Reading a minibinder's interface with a DUF1573 protein

The target, a DUF1573 domain-containing protein from Flavobacteriales: MKNIFFLVTIAVLAFSCESEISEAELGEKTTVKIEPIYAGATPANSGDTVFQGGDVVKGDVINAKFKITNTGKIPLIIAGIKAGCGCTETTEVPKNPIAPGDFYIIEGKVKTAELSAKNINKYIKVEANVSPYPLMLRIKGNMK

The starting minibinder, 64 residues long: GPYLEGVPRTPESLRIFKRETEIDIMYNEYRLSQTSSRKLRRLIRRRIRFLREDLREVKELMAQ

Folding the sequences together gives this model.
Amino acid sequence: MKNIFFLVTIAVLAFSCESEISEAELGEKTTVKIEPIYAGATPANSGDTVFQGGDVVKGDVINAKFKITNTGKIPLIIAGIKAGCGCTETTEVPKNPIAPGDFYIIEGKVKTAELSAKNINKYIKVEANVSPYPLMLRIKGNMK
Amino acid sequence: GPYLEGVPRTPESLRIFKRETEIDIMYNEYRLSQTSSRKLRRLIRRRIRFLREDLREVKELMAQ
């Protein structure tokens, strides 16, 4: 059959079915890749969601950075960036959604002047349309 | 509403559900602003209605 109308009809039907399934299956959650960012070499004990601040002196500030990349197919909505304690300052939430393939930098600054523990382990909760929820980031350090 | 029925009624589960529901509303409102399809807009508005009903219900449960 050399009928171009037949080929166009088949393509339209296939596209229509696929479009309906995509709309019904559109999730409300995306996925992310998380990368701690260091000025120098990445510490051997670094994890995806863990920034290693290393040895610090009381009064130092640990400046953690996390690159959060939207690896999913829908916009990433970051609604909150919440620290677990007042010792930690965090980046403000972005005003706009993060498109698929794009990223956002979340900074956490742990002020150690008021800390008494030798083992620093602070968290930032990221409230977003991500799976799994919630997204937890950790900032670790050793008080000397 | 339909999304809240399977959620454990513990304070932690309700707090998580409330926040996830708020975020899901934000996402769907963004999608609605980006979409011109009448069919898709109708589906999104319906989903927002259900999410808002669940948000109201979970807030009531948390206030008890």

The binder's first helix lies across the target's strand residues A79, E127 and A128 and loop residues I74, P75, I77, P97 and Y133. Both binder helices also meet the target's largely acidic stretch from E20 to K29. All structures here are computed, so read every binding outcome as a prediction rather than a measurement. Each mutant is built on, and compared with, the best design so far, called the parent sequence.

1. Q: Is the mutant with D24->S, Y30->L and L40->F predicted to improve on the parent sequence? A: No, it is a large step backward. In the parent, binder D24 sits against the like-charged target E28, binder Y30 rests on target P75 and P97, and binder L40 meets target E23. The mutant has no reliable bound arrangement, and the three effects cannot be separated.

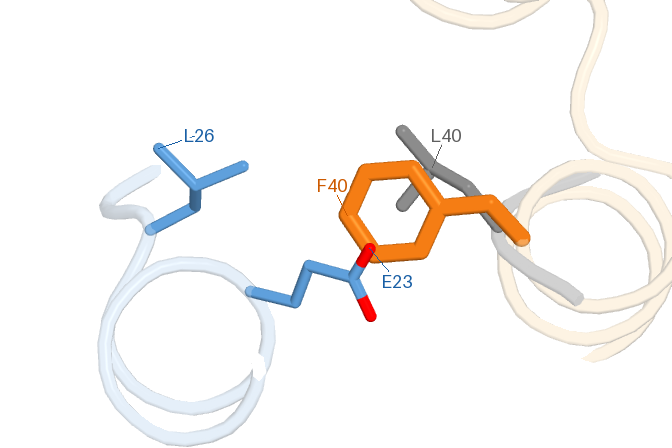
L40->F is overlaid on the parent's pose, with the old side chain gray, the new one orange, and target E23 and L26 blue. These views use one predicted model apiece and draw its polar contacts as dashes; some don't hold up in repeat predictions, and the text doesn't count them.

2. Q: Could R31->S give the binder a tighter hold? A: No, the predicted hold is far looser. Binder R31, on the first helix, only grazes target L26, yet serine leaves the binder without a convincing placement. That faint contact does not explain so large a loss.

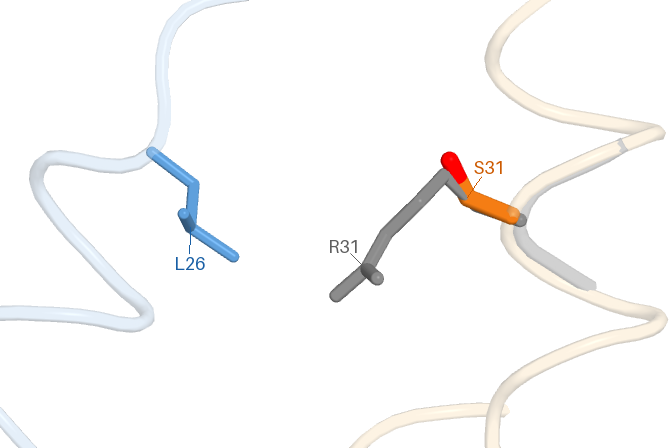
R31->S is overlaid on the parent's pose near target L26.

3. Q: Is binding increased, decreased or unchanged by D24->Y, Y30->W and R31->V? A: Sharply decreased, in the prediction. Larger rings replace the side chains that meet target E28, P75 and P97, and no clear complex emerges. Crowding is plausible, but losing binder R31 could be enough.

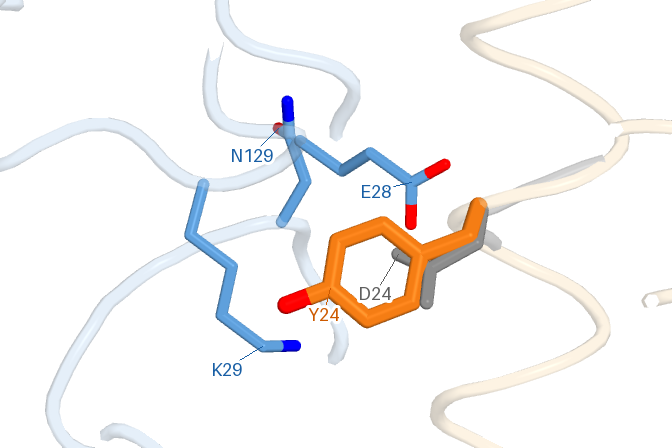
D24->Y is overlaid on the parent's pose near target E28, K29 and N129.

4. Q: Would the mutant with R19->K, Y27->N and R31->F be preferred for engaging the target? A: No, the parent sequence is predicted to bind far better. Binder R19 forms a salt bridge with target E127 and a hydrogen bond to the backbone of target A79, while binder Y27 covers target E28, I74, P75 and I77. Lysine offers fewer hydrogen bonds and asparagine less nonpolar surface, but the mutant's placement is uncertain and any of the mutations could be responsible.

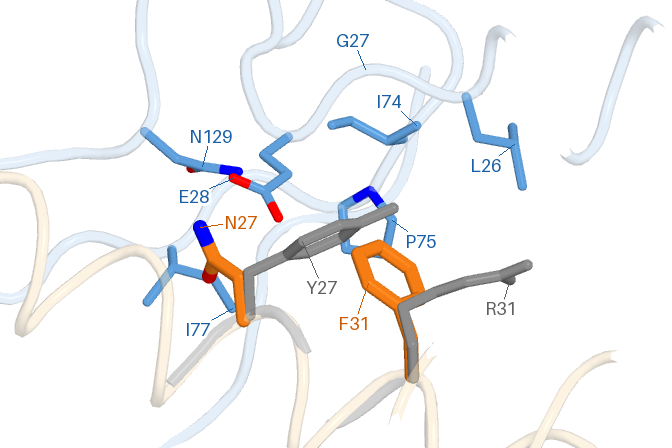
Y27->N and R31->F are overlaid on the parent's pose near target L26, I74, P75 and I77.

5. Q: Does L51->Y favour or disfavour binding? A: It favours predicted binding, and this mutant becomes the parent sequence. On the binder's second helix, leucine brushes target E28, whereas tyrosine brushes target L26 and G27. Elsewhere, binder N28 gains a hydrogen bond to the backbone of target L26, and binder L40 and I44 settle against target I21 and L26, respectively. Binder D24 leaves the like-charged target E28, while binder E20 loses its salt bridge to target K29. The benefit may come from this rearrangement more than from tyrosine's own contacts.

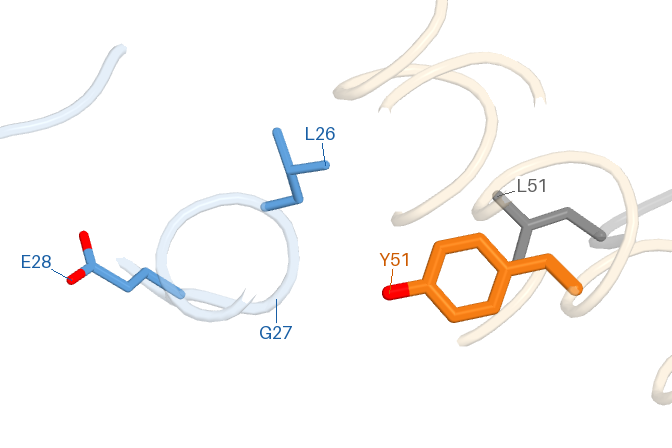
L51->Y is shown with target L26, G27 and E28.

6. Q: Are E20->F, D24->R and R31->K together predicted to be an improvement? A: No, they are a major setback. In the parent, binder E20 leans on target Y133, binder D24 now pairs with target K29, and binder R31 lies against target L26. Reversing the charge at position 24 could repel that lysine, though there is no trustworthy complex to confirm it.

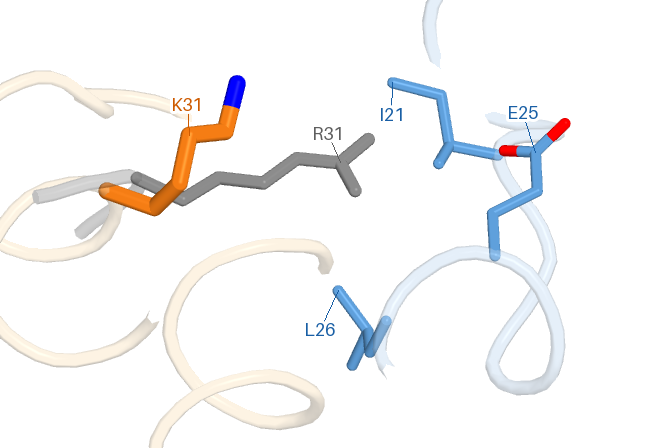
R31->K is overlaid on the parent's pose near target I21, E25 and L26.

7. Q: Could K39->N, I44->L and R46->M tighten the hold? A: No, the computed hold is much looser. On the second helix, binder K39 has no lasting partner, binder I44 touches target L26, and binder R46 forms a salt bridge with target E23. Methionine removes that charge and leucine reshapes the packing, either of which might explain why the mutant finds no definite position.

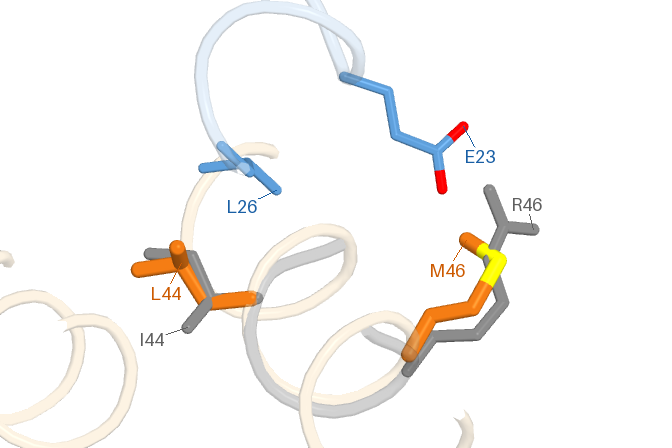
R46->M and I44->L are overlaid on the parent's pose near target E23 and L26.

8. Q: How would you classify the effect of K39->R on binding? A: Essentially unchanged in the prediction, so the parent sequence stays. Neither side chain keeps a steady contact with the target, and the swap preserves the positive charge.

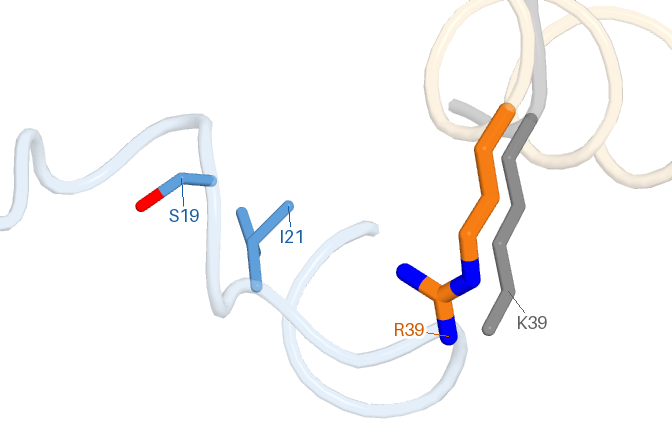
K39->R is shown with target S19 and I21.

9. Q: Would the N28->F mutant be preferred over the parent sequence? A: No, neither is predicted to bind better, and the mutation is not kept. This first-helix position trades a hydrogen bond to the backbone of target L26 for packing against target L26 and E28. Binder E20 regains target K29, but binder D24 nears the like-charged target E28 and binder M26 leaves target I77. The gains and losses seem to cancel.

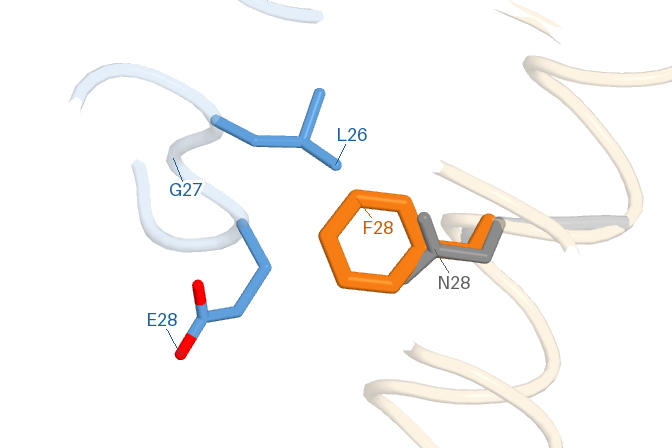
N28->F is shown with target L26, G27 and E28.

10. Q: Do R19->H, Y27->T and Y51->T favour or disfavour binding? A: They strongly disfavour it in the model, which yields no dependable complex. Histidine, shorter and mostly neutral, is unlikely to keep the salt bridge to target E127. The threonines offer less surface to target I74 and I77 from position 27, and less reach toward target L26 and G27 from position 51.

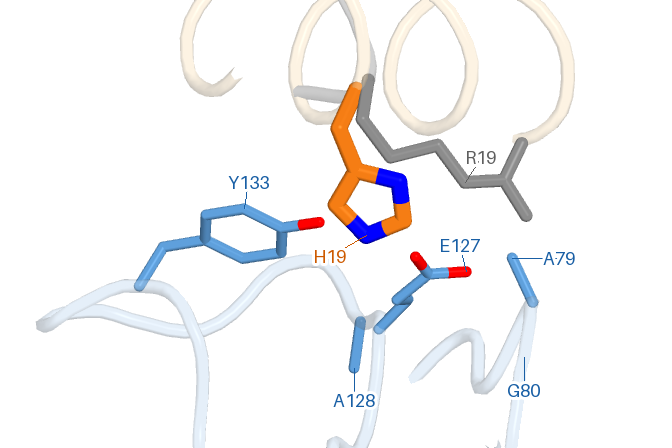
R19->H is overlaid on the parent's pose near target A79, E127 and Y133.

11. Q: Is N28->K predicted to improve on the parent sequence? A: No, it is a long step backward. Lysine keeps the hydrogen bond to the backbone of target L26 and lies against target E28, which looks attractive locally. However, the binder shifts, and although its E20 and D24 gain contacts, its I44 and R47 come off target L26. Losing that second-helix packing may outweigh the gains.

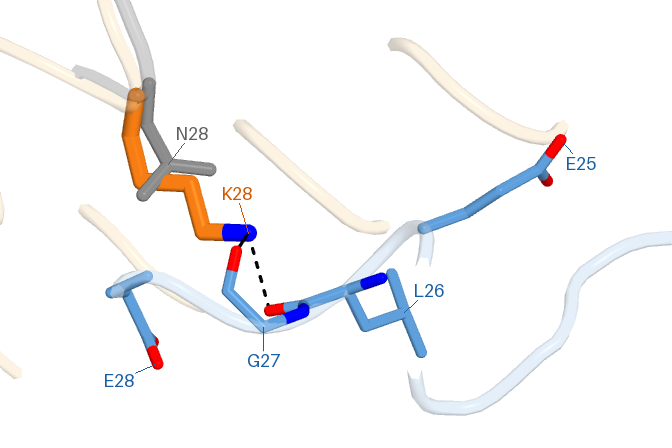
N28->K is shown with target E25, L26, G27 and E28.

12. Q: Could I23->F give the binder a tighter hold? A: No, a far looser one is predicted. Binder I23 sits at the centre of the first helix's binding face, among target A79, E127, A128, N129 and Y133. With phenylalanine the binder cannot be placed reliably. Both residues are hydrophobic, so the ring is probably too large or poorly shaped for this spot.

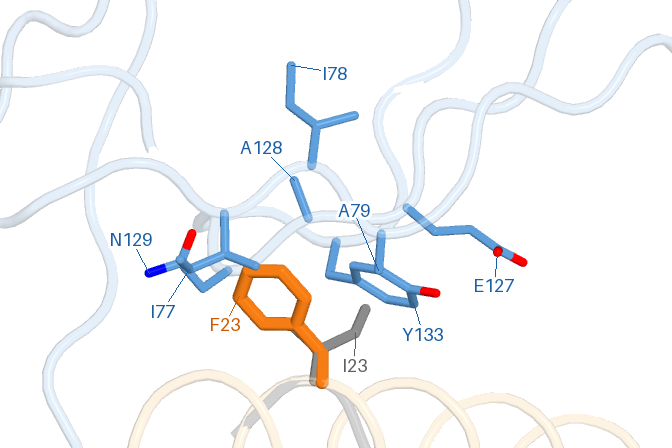
I23->F is overlaid on the parent's pose near target A79, E127, A128, N129 and Y133.

13. Q: Is binding increased, decreased or unchanged by P8->D, T10->N and D24->N? A: Predicted binding is decreased. Binder loop positions 8 and 10 have no stable target contact before or after, while position 24 exchanges its salt bridge with target K29 for a glancing touch on target E28. The binder shifts, making new contacts with target E28 and K29 but losing some with target I21 and L26. That trade may be the cost, and the loop mutations could contribute indirectly.

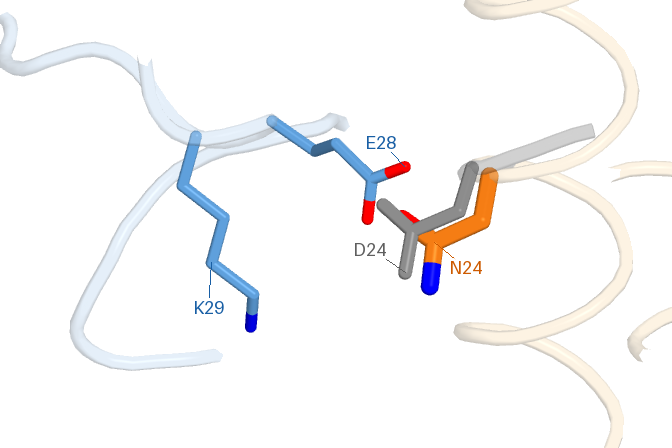
D24->N is shown with target E28 and K29.

14. Q: Would the mutant with R19->E, L40->A and R47->K be preferred? A: No, the parent sequence is expected to bind much better. Glutamate would face the like-charged target E127, and alanine would offer little to target I21. Lysine may not reproduce binder R47's hydrogen bond to the backbone of target E23 or its packing on target L26. With no settled complex, these remain inferences.

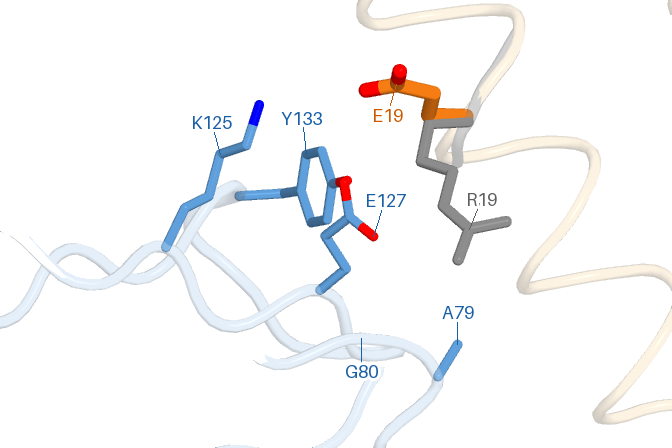
R19->E is overlaid on the parent's pose near target A79, K125, E127 and Y133.

15. Q: Do R19->A, R31->K and R46->Q favour or disfavour binding? A: They heavily disfavour predicted binding. Binder positions 19 and 46 lose the charges that pair with target E127 and E23, and position 31 changes shape beside target L26. The mutant has no credible placement, and no single mutation can be blamed.

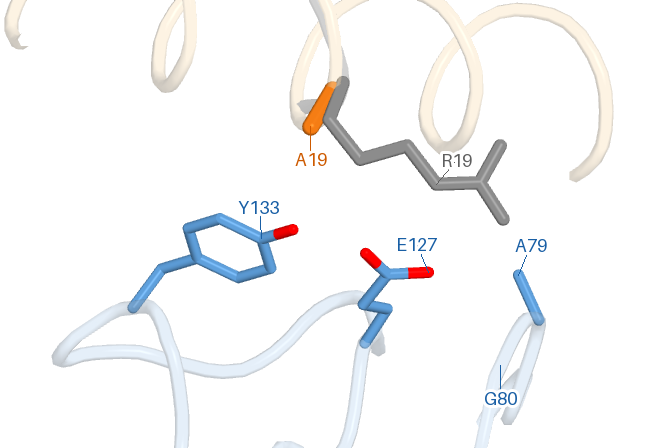
R19->A is overlaid on the parent's pose near target A79, E127 and Y133.

16. Q: Is the mutant with E20->Q, Y27->L and N28->F predicted to improve on the parent sequence? A: Yes, it is an improvement, and all three mutations are kept. Binder Q20 still rests on target Y133. Binder L27 keeps tyrosine's contacts with target I74 and I77 and adds target E28 and P75, while binder F28 replaces a hydrogen bond with packing on target L26 and E28. Binder I23 also reaches target I77, although binder D24 gives up target K29 and returns beside target E28. Better nonpolar packing may explain the gain. Since N28->F alone is neutral, the benefit presumably needs at least one of its companions.

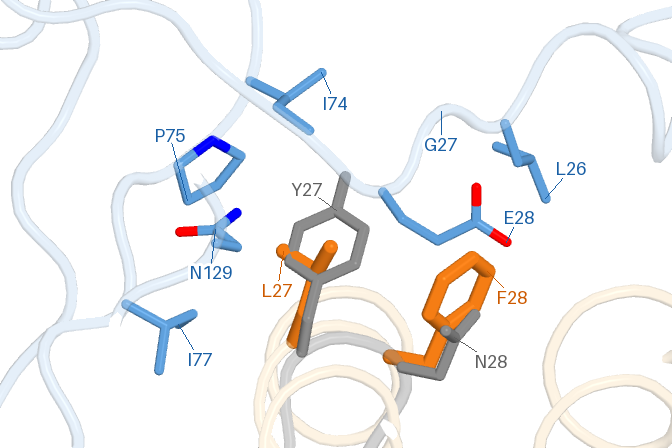
Y27->L and N28->F are shown with target L26, E28, I74, P75 and I77.

The best design carries E20->Q, Y27->L, N28->F and L51->Y. Its modelled interface is confident, and it is predicted to bind far better than the start: GPYLEGVPRTPESLRIFKRQTEIDIMLFEYRLSQTSSRKLRRLIRRRIRFYREDLREVKELMAQ

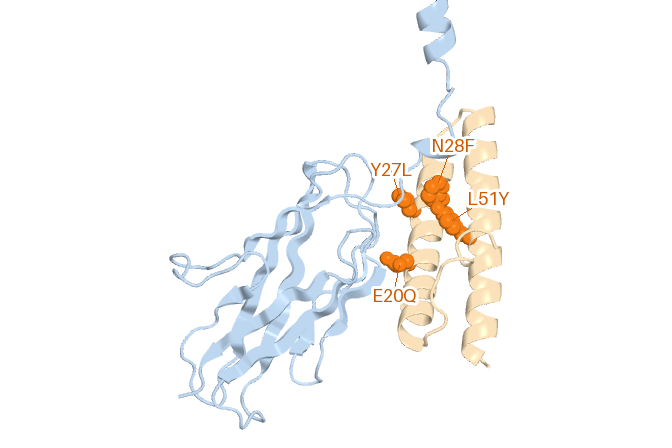
The final complex shows the target in pale blue, the binder in pale orange and the mutated side chains as orange spheres.

The predictions favour a first helix with a well-fitted hydrophobic face. Binder I23 sits over target I77, A79 and E127 to N129, binder M26, L27 and Y30 cover the patch around target P75 and I77, and binder I16 and Q20 meet target Y133. They also favour arginine at binder position 19, reaching target E127 and the A79 backbone, although it is only ever replaced alongside other mutations.

Around target L26 to E28, the predictions favour binder R31 and Y51, each supported by a single mutation, with binder R47 supplying a salt bridge. Binder position 28 accepts asparagine or phenylalanine, and position 39 lysine or arginine. The clearest things to avoid in the binder are phenylalanine at 23, lysine at 28 and serine at 31. Small polar residues at 27 and the loss of R46 also look unfavourable, but that evidence comes only from combined mutations.